# Substitutions in an antibody against PurS

The target is bacterial PurS, a subunit of phosphoribosylformylglycinamidine synthase, an enzyme of purine biosynthesis. The site considered here covers a helix, the loop after it, and nearby strand and loop residues.

Target sequence: MPQVVVDVVLKPEISDPQGQAVLGALGRLGHTQVTGVRQGKHFVLDVEGSLSRADLEQIAETLLANPVIEDVELHLPTD

Starting antibody Fv: VH: EVQLQQSGPVLVKPGASVKISCKASGYTSKSKLVHWVRQSNGKSLEWIGRIFSGTGNTSYKHNFKDKASLTVDKSSSTAYMELHSLTSEDSAVYYCARLWVVYWGQGTTLTVSS VL: QAVVTQESALTTSPGETVTLTCRSSTGAVTYGQTFNWVQEKPDHLFTGLIAGDTYRLPGVPARFSGSLIGDKAALTITGAQTEDEAIYFCALTYGTPAVFGGGTKLTVL

The predicted pose of the binder on its target:
């Protein structure tokens, strides 16, 4: 089945508490060269037929991402 | 930031239809989702429905599906809500909102009076 | 569908810390669904305060903060001011339909 990928990340200006917790743990383990950690969500959609970019934007804004605080990157199947 | 300018107050008789406009200005927004909400007599807010301007796709709360019709004009960045078969119970202040009801228009007062 | 419940009214005094709560009948909110907080002041002035449960919008005073406490969303005003007297709505969003709470009338005396 064709797969569509939607990546969702916090905007750079938005604090990431989970990333900060990981960064703290890395420091305690001695990995002090790591100066930042940010995490995001990766959605893989198995699609019968096709979805337009407009359809994907609608899915992302209505269900997958909060556009106030998150950025979305869409990856459509190439062929 | 995002500014939403709605059309002015409307006074109509029962049975009429009205069309309320909501124009986004002052900033380009990546968000294409427009919500419509009403507040009757200073009471709680009711979500009416939403339209995604990129596809024209609409979704309505069940009790509004025969009352409201949502459209957009992408060239003018203007969303519209048409309200049908008005009764005095439809008198309210109607709002458009974006970014999941974070940014609000100034409201449009609708009065339905015999 | 979901019912969102808020306190109907709260009273505080200038300088005090007050917390407003908001709960969905469907329980804990997933990442795809969050509470947003908006303030209604006289003449139907609606201003967004908090999005995504915790993120304070640009221009909103730092005394406003959002959090999750168990299965509830909370809006905390640390050092309330007289201009904070308003009606505060929460909304469960990013699932359809958007669901508003009944609003909390905050009085600052």
């Amino acid at each position: 089945m064709p797969q569509v990928v939607v990546d969702v990340v916090l905007k750079p200006e938005i604090s990431d508490p989970q990333g900060q917790a990981v960064l703290g743990a890395l420091g305690r383990l001695g990995h002090t060269q790591v100066t930042g950690v940010r995490q995001g969500k990766h959605f893989v959609l198995d699609v019968e037929g096709s979805l337009s970019r407009a359809d994907l934007e609608q899915i992302a804004e209505t269900l997958l991402a909060n556009p106030v605080i998150e950025d979305v990157e869409l990856h459509l199947p190439t062929d | 930031e995002v500014q939403l300018q709605q059309s002015g107050p409307v006074l109509v008789k029962p049975g009429a239809s009205v069309k309320i406009s909501c124009k986004a200005s002052g900033y380009t927004s990546k968000s294409k989702l427009v919500h419509w909400v009403r507040q009757s007599n200073g009471k709680s807010l009711e979500w009416i429905g939403r339209i995604f301007s990129g596809t024209g796709n609409t979704s309505y709360k069940h009790n509004f599906k025969d009352k409201a019709s949502l459209t957009v004009d992408k060239s003018s960045s203007t969303a519209y809500m048409e309200l049908h078969s008005l009764t005095s119970e439809d008198s309210a202040v109607y709002y458009c909102a974006r970014l999941w009801v974070v940014y609000w228009g100034q409201g449009t007062t609708l009065t339905v009076s015999s | 569908q979901a019912v969102v419940t808020q306190e109907s009214a709260l009273t505080t005094s200038p300088g005090e810390t007050v917390t407003l709560t908001c709960r969905s009948s469907t329980g804990a909110v997933t990442y795809g669904q969050t509470f947003n907080w908006v303030q209604e002041k006289p003449d139907h002035l609606f201003t967004g305060l908090i999005a995504g449960d915790t993120y304070r919008l640009p221009g909103v005073p730092a005394r406003f903060s959002g959090s999750l406490i168990g299965d509830k969303a909370a809006l905390t005003i640390t050092g309330a001011q007289t201009e904070d007297e308003a009606i505060y709505f929460c909304a469960l969003t990013y699932g359809t339909p958007a669901v508003f709470g009944g609003g909390t009338k905050l009085t600052v005396l």

HC and LC mark the binder's heavy and light chains, each numbered sequentially. All structures and binding outcomes here come from computation rather than experiment. Each variant is made from the running best, initially the starting design, which has no reliable pose and so no contacts to describe.

## HC G to N at position 54 and L to N at position 99

Polar amides replace a flexible glycine in CDR-H2 and a hydrophobic leucine in CDR-H3. In the predictions, the pair appears to compromise binding. The pose remains uncertain, so contacts cannot explain why, and the starting design stays.

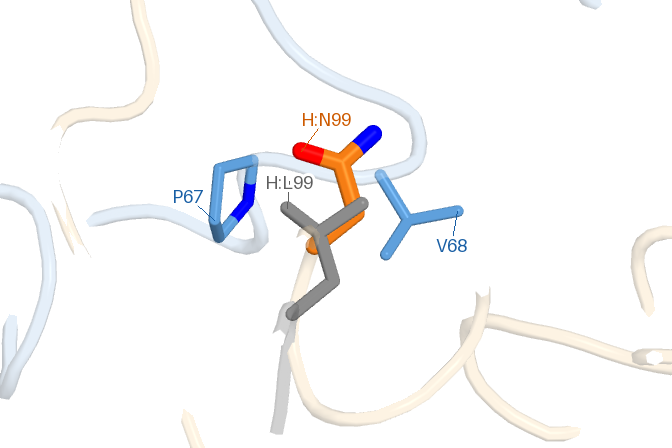
HC L to N at position 99 near target P67 and V68, with the old side chain gray, the new one orange and target residues blue. Only one of the repeated predictions is pictured each time, with dashes for its possible hydrogen bonds; the description keeps to bonds found in a majority of the models.

## HC F to I at position 52; LC T to S at position 54 and Y to D at position 94

CDR-H2 and CDR-L3 each lose an aromatic ring, the latter gaining a charge, while CDR-L2 loses a methyl group. For predicted binding, the combination is harmful. It has no dependable pose and is dropped.

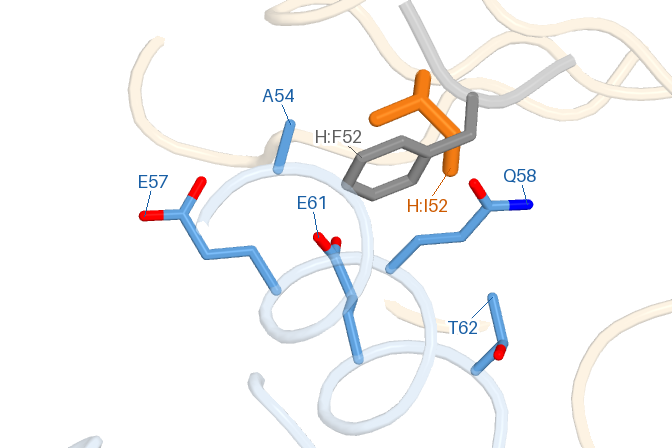
HC F to I at position 52, with target E57, Q58 and E61.

## HC F to D at position 52 and L to P at position 99; LC G to N at position 52

This variant puts an acid in CDR-H2, a backbone-restricting proline in CDR-H3 and an amide in CDR-L2. With these substitutions, the binder is predicted to bind less tightly. Its placement is unresolved, and none is kept.

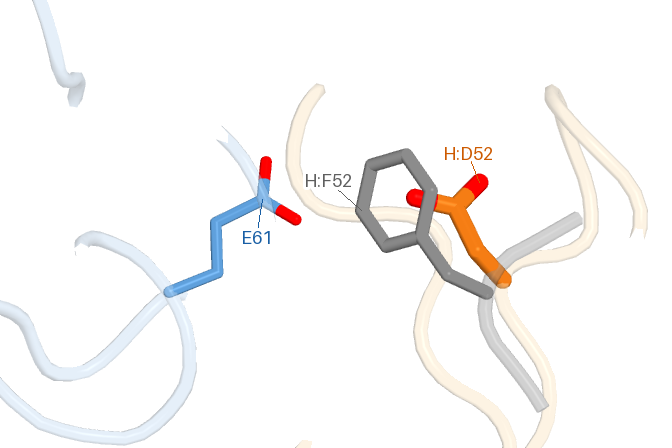
HC F to D at position 52, overlaid near target E61.

## HC K to R at position 32, N to L at position 57 and W to L at position 100

CDR-H1 keeps its positive charge, while leucines replace an amide in CDR-H2 and a broad indole ring in CDR-H3. Swap these in and the modelled binding ends up weaker. No trustworthy pose offers a reason, and the variant is discarded.

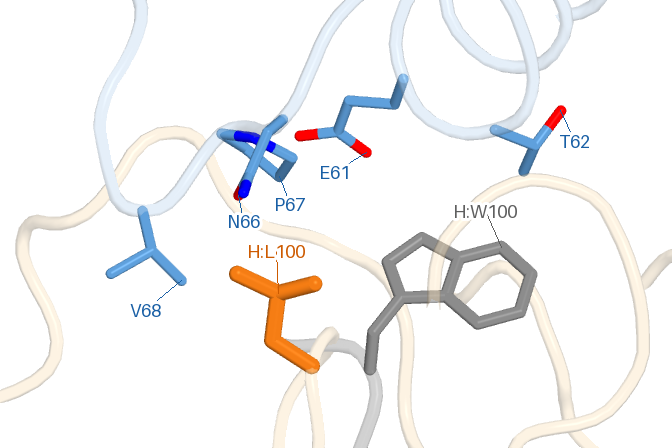
HC W to L at position 100, with target E61, T62, N66, P67 and V68.

## HC L to F at position 33; LC G to A at position 32 and Y to L at position 55

CDR-H1 gains a ring, CDR-L1 gains a methyl group and CDR-L2 loses a ring. The prediction for this set: a worse binder. Its contacts are unknown, and the running best is unchanged.

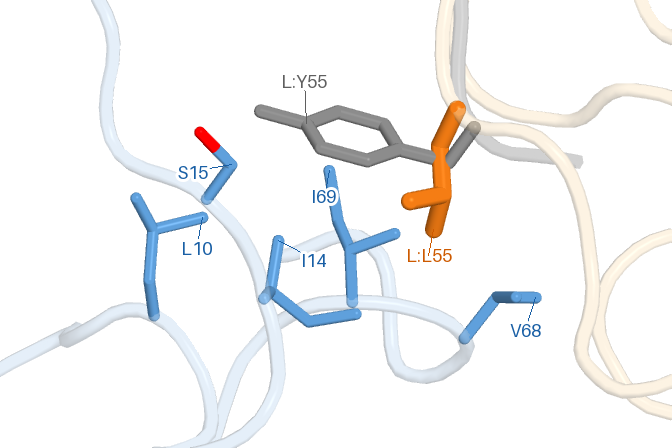
LC Y to L at position 55, with target I14, V68 and I69.

## HC L to Y at position 33; LC A to Q at position 51

Larger side chains capable of hydrogen bonding enter CDR-H1 and the LC framework. By the calculation, they appear to weaken binding. Neither can be assigned a target partner, and both are dropped.

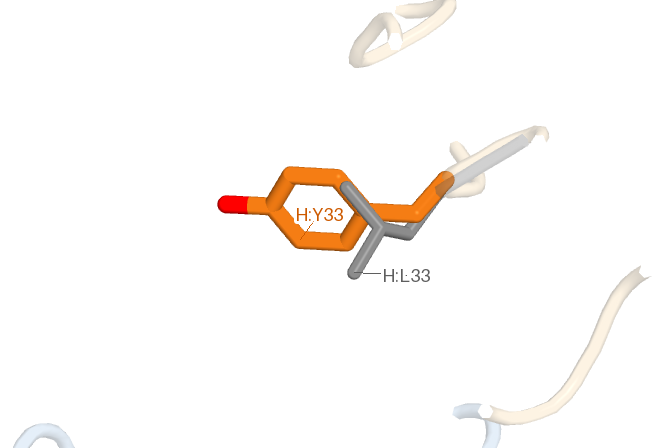
HC L to Y at position 33, overlaid with no target residue close enough to draw.

## HC F to S at position 52; LC G to L at position 52 and Y to L at position 94

A small hydroxyl side chain replaces the CDR-H2 ring, and leucines enter CDR-L2 and CDR-L3. The computed effect on binding is harmful. The pose is still unsettled, and the starting design stands.

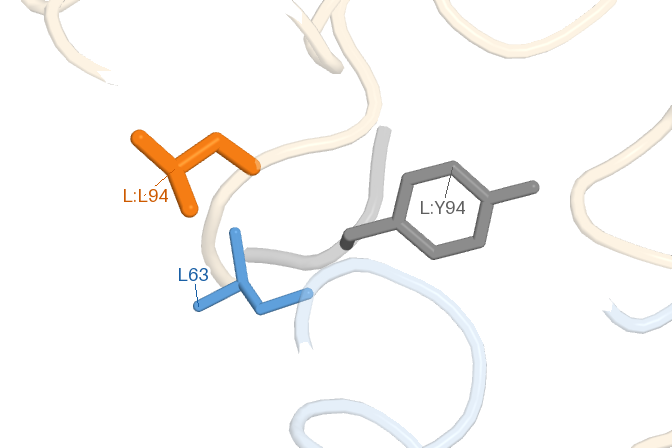
LC Y to L at position 94, overlaid near target L63.

## HC S to N at position 31, K to Y at position 32 and N to Y at position 57

CDR-H1 gains an amide and trades a charge for a ring, while CDR-H2 also gains a ring. With these changes, the binder is expected to hold PurS less tightly. Tyrosines are common in antibody interfaces, but no clear pose emerges here, and the variant is set aside.

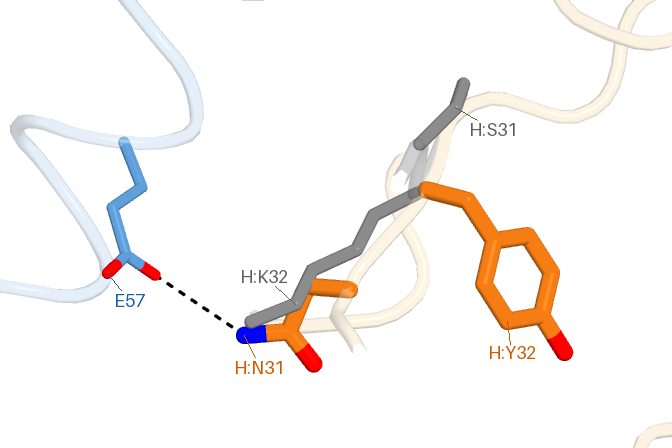
HC S to N at position 31 and K to Y at position 32, overlaid near target E57.

## HC T to M at position 55

In CDR-H2, a short hydroxyl-bearing side chain becomes long and nonpolar. Swap in methionine and the design ends up a weaker binder in the model. This substitution alone is responsible, though no reliable contacts show why. Threonine stays.

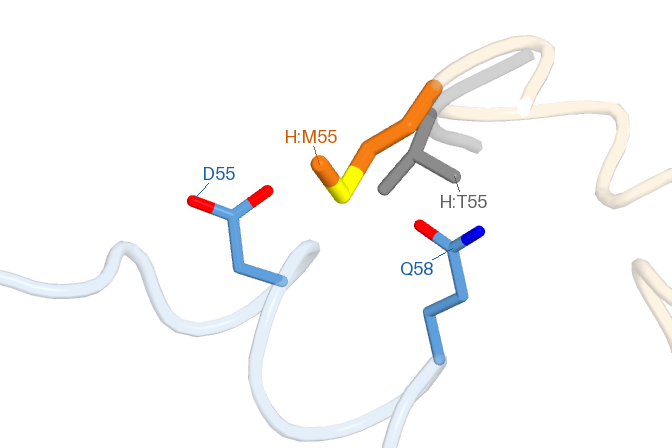
HC T to M at position 55, overlaid near target D55 and Q58.

## HC L to F at position 99; LC G to N at position 32

A CDR-H3 leucine becomes aromatic and a CDR-L1 glycine gains an amide; neither old residue has known contacts. The predicted result: a better binder.

A credible pose now appears. HC F99 rests against target P67 and V68, and LC N32 hydrogen bonds to the backbone of target L63. A ring on the nonpolar loop and a directional bond at the helix end plausibly anchor the antibody, though their contributions cannot be separated. This variant becomes the running best.

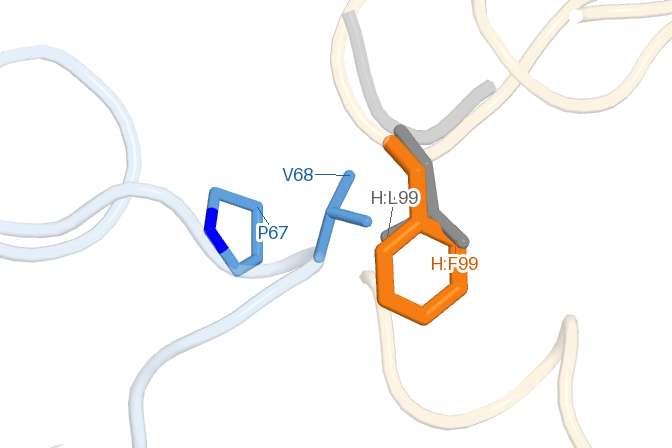
HC L to F at position 99, with target P67 and V68.

## LC Y to V at position 31 and A to M at position 51

LC Y31 in CDR-L1 lies against target F43, and framework residue LC A51 against target V68. According to the model, the two substitutions compromise binding severely.

The pose becomes unreliable. Valine may be too short to replace the contact between rings, or methionine may crowd a space that fits alanine. Neither is kept.

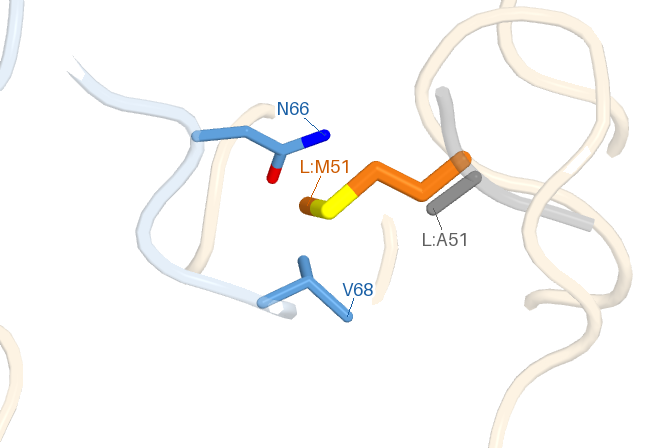
LC A to M at position 51, overlaid near target N66 and V68.

## HC G to R at position 54 and G to D at position 56

In CDR-H2, HC G54 only grazes target A54, and HC G56 has no consistent partner. For predicted binding, the pair is beneficial.

HC R54 packs against target A54 and forms a salt bridge with target E57, which loses its bridge to HC K32. HC D56 finds no lasting contact. Arginine's mix of nonpolar reach and positive charge is the likelier contributor, but it is not tested alone. Both substitutions carry forward.

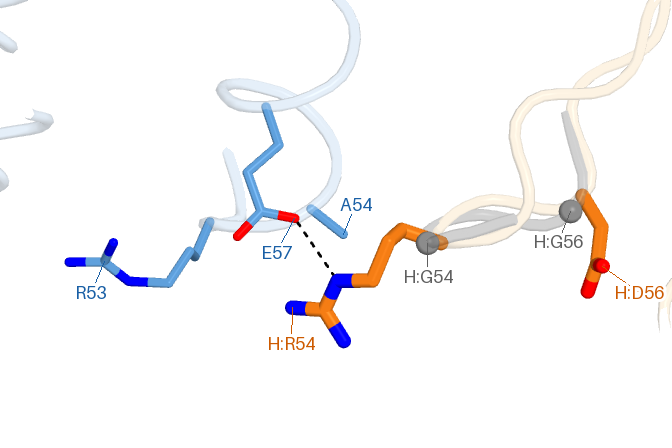
HC G to R at position 54 and G to D at position 56, with target R53, A54 and E57.

## LC Y to S at position 94

LC Y94 in CDR-L3 both packs against and hydrogen bonds to target N66. With serine, the binder is predicted to bind more tightly.

LC S94 merely brushes target T62, but HC W100 exchanges its packing on target T62 for target A65 and N66. Removing the bulky tyrosine may let the tryptophan settle against the loop, so a substitution can matter through a neighbour. Serine joins the running best.

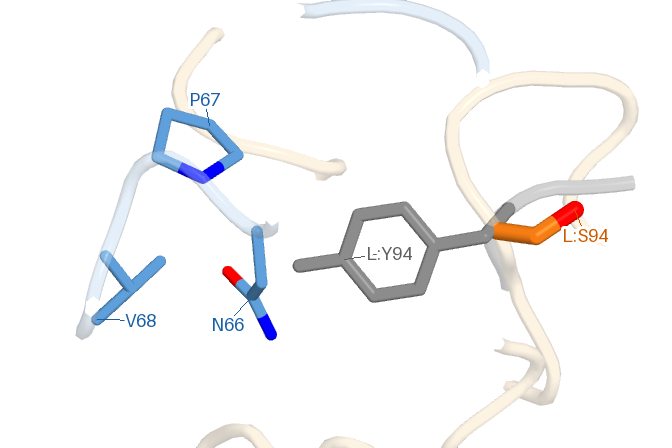
LC Y to S at position 94, with target N66, P67 and V68.

## HC L to D at position 33 and F to E at position 99

HC L33 in CDR-H1 lies against target E61 and T62, and its backbone hydrogen bonds to that glutamate. HC F99 in CDR-H3 covers target P67 and V68. Swap in the two acids and predicted binding ends up far weaker.

No dependable pose remains. Aspartate probably repels target E61, while glutamate would put a charge against a nonpolar patch. Both are discarded.

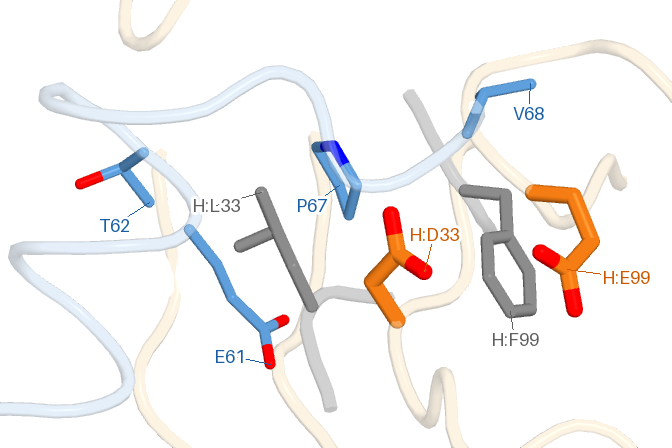
HC F to E at position 99 and L to D at position 33, with target E61, T62, P67 and V68.

## HC T to I at position 55 and V to I at position 102

HC T55 in CDR-H2 touches target A54 and Q58, hydrogen bonding to the latter. HC V102 in CDR-H3 meets target V68. The computed outcome for two isoleucines: a far worse binder.

HC I102 still meets target V68, but HC I55 retains only target A54, and HC R54 loses its packing there. Loss of the threonine hydroxyl is a likely cause, consistent with the earlier methionine result, although HC I102 may contribute. Neither substitution is retained.

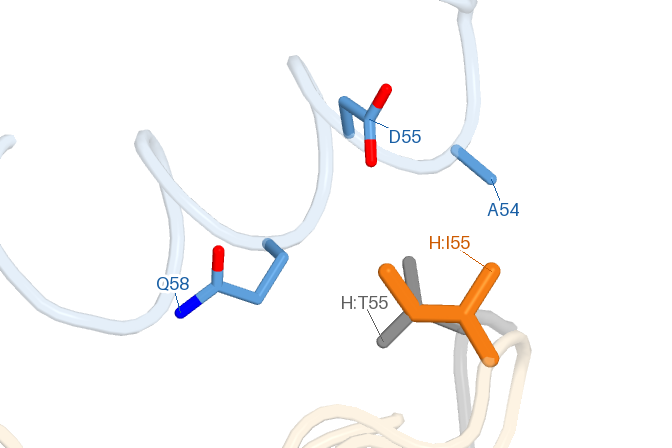
HC T to I at position 55, with target A54, D55 and Q58.

## HC Y to F at position 27; LC G to P at position 95

HC Y27 in CDR-H1 lightly touches target K11 and P67, and LC G95 in CDR-L3 skims target T62. In the predictions, this pair appears to impair binding greatly.

HC F27 has no persistent contact. LC P95 packs against target L63, but LC N32 loses a hydrogen bond to the backbone of target L64. Proline may force a loop shape that disturbs this bond, though the missing tyrosine hydroxyl could also matter. The running best stands.

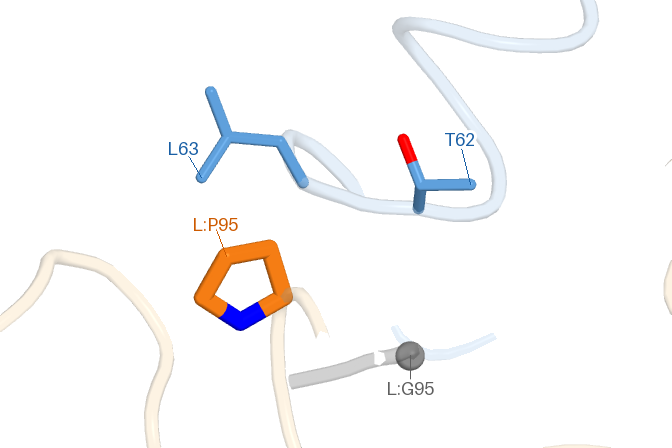
LC G to P at position 95, overlaid near target T62 and L63.

## HC F to M at position 52; LC S to V at position 94

HC F52 in CDR-H2 spans target E57, Q58 and E61 along the helix, while LC S94 in CDR-L3 just reaches target T62. For modelled binding, these substitutions are very harmful.

The antibody can no longer be placed reliably. Flexible methionine may not reproduce the ring's flat packing surface, and branched valine may crowd the space serine leaves. Both are dropped.

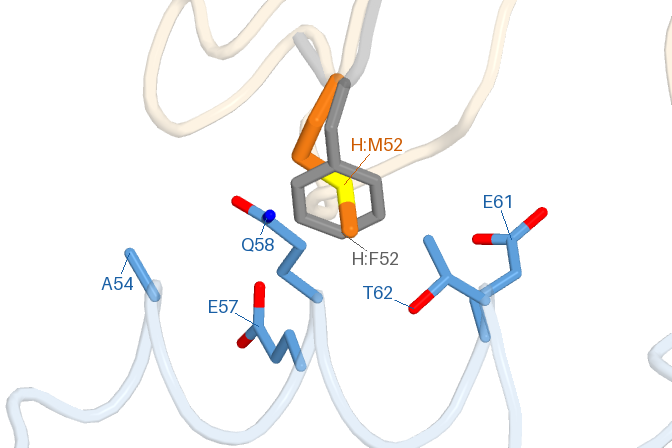
HC F to M at position 52, overlaid near target E57, Q58 and E61.

## LC T to E at position 30, T to L at position 96 and P to G at position 97

LC T30 in CDR-L1 and LC T96 and P97 in CDR-L3 all lack stable target contacts. With these substitutions, the binder is expected to bind more tightly.

LC L96 now packs against target T62 and L63, while LC E30 and G97 make no sustained contact. HC L33 loses its backbone hydrogen bond to target E61. The added nonpolar packing may outweigh that loss, perhaps helped by glycine's flexibility, but no substitution is isolated. All three are kept.

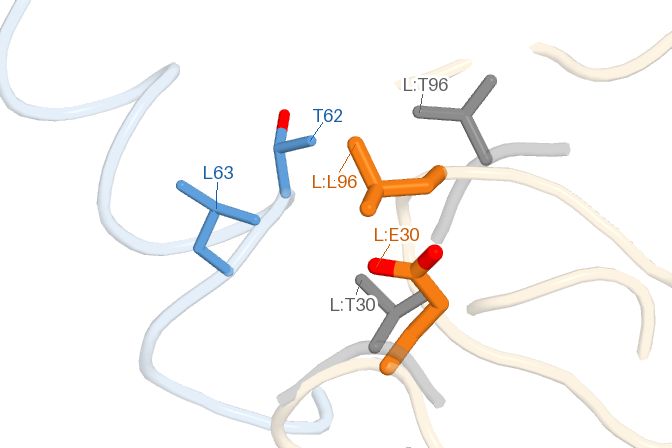
LC T to L at position 96 and T to E at position 30, with target T62 and L63.

## The resulting design

That variant is the overall best, with a confidently modelled interface and far better predicted binding than the start. It carries the new residues HC R54, D56 and F99, and LC E30, N32, S94, L96 and G97.

Final sequence: VH: EVQLQQSGPVLVKPGASVKISCKASGYTSKSKLVHWVRQSNGKSLEWIGRIFSRTDNTSYKHNFKDKASLTVDKSSSTAYMELHSLTSEDSAVYYCARFWVVYWGQGTTLTVSS VL: QAVVTQESALTTSPGETVTLTCRSSTGAVEYNQTFNWVQEKPDHLFTGLIAGDTYRLPGVPARFSGSLIGDKAALTITGAQTEDEAIYFCALTSGLGAVFGGGTKLTVL

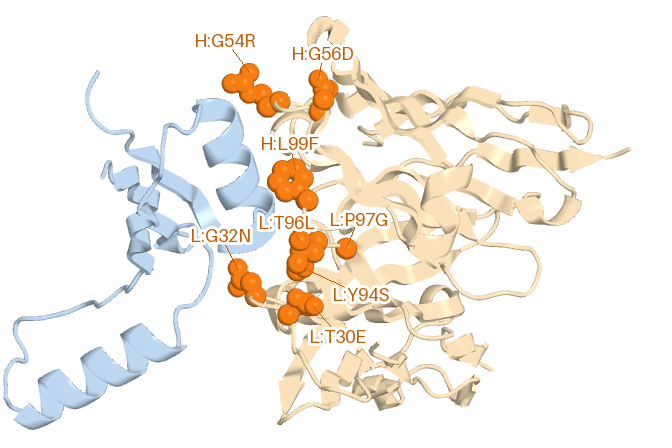
The whole final complex, with the target pale blue, the binder pale orange and side chains that differ from the start as orange spheres.

## What PurS wants from a binder

On the target's loop from A65 to I69, the predictions favor aromatic and nonpolar cover. HC F99 and W100 supply rings, HC V102 and the small LC A51 meet target V68, and LC Y55 reaches target I14, V68 and I69.

Along the helix, they favor packing combined with matched polar groups. HC L33 and F52 provide the packing, positive HC R54 pairs with target E57, HC T55 and N57 hydrogen bond to target Q58, and HC S31 bonds to target E61.

At the helix end, they favor an amide at LC position 32 for the backbone of target L63 and L64, flanked by LC Y31 and L96 packing on target L63. Serine suits LC position 94, and LC G95 makes a backbone hydrogen bond with target T62.

The predictions argue against acids at HC positions 33 and 99, nonpolar replacements for HC T55, removing the rings of HC F52 or LC Y31, enlarging LC A51, and proline at LC position 95. Most of these warnings come from combined substitutions, so they are inferences about each position.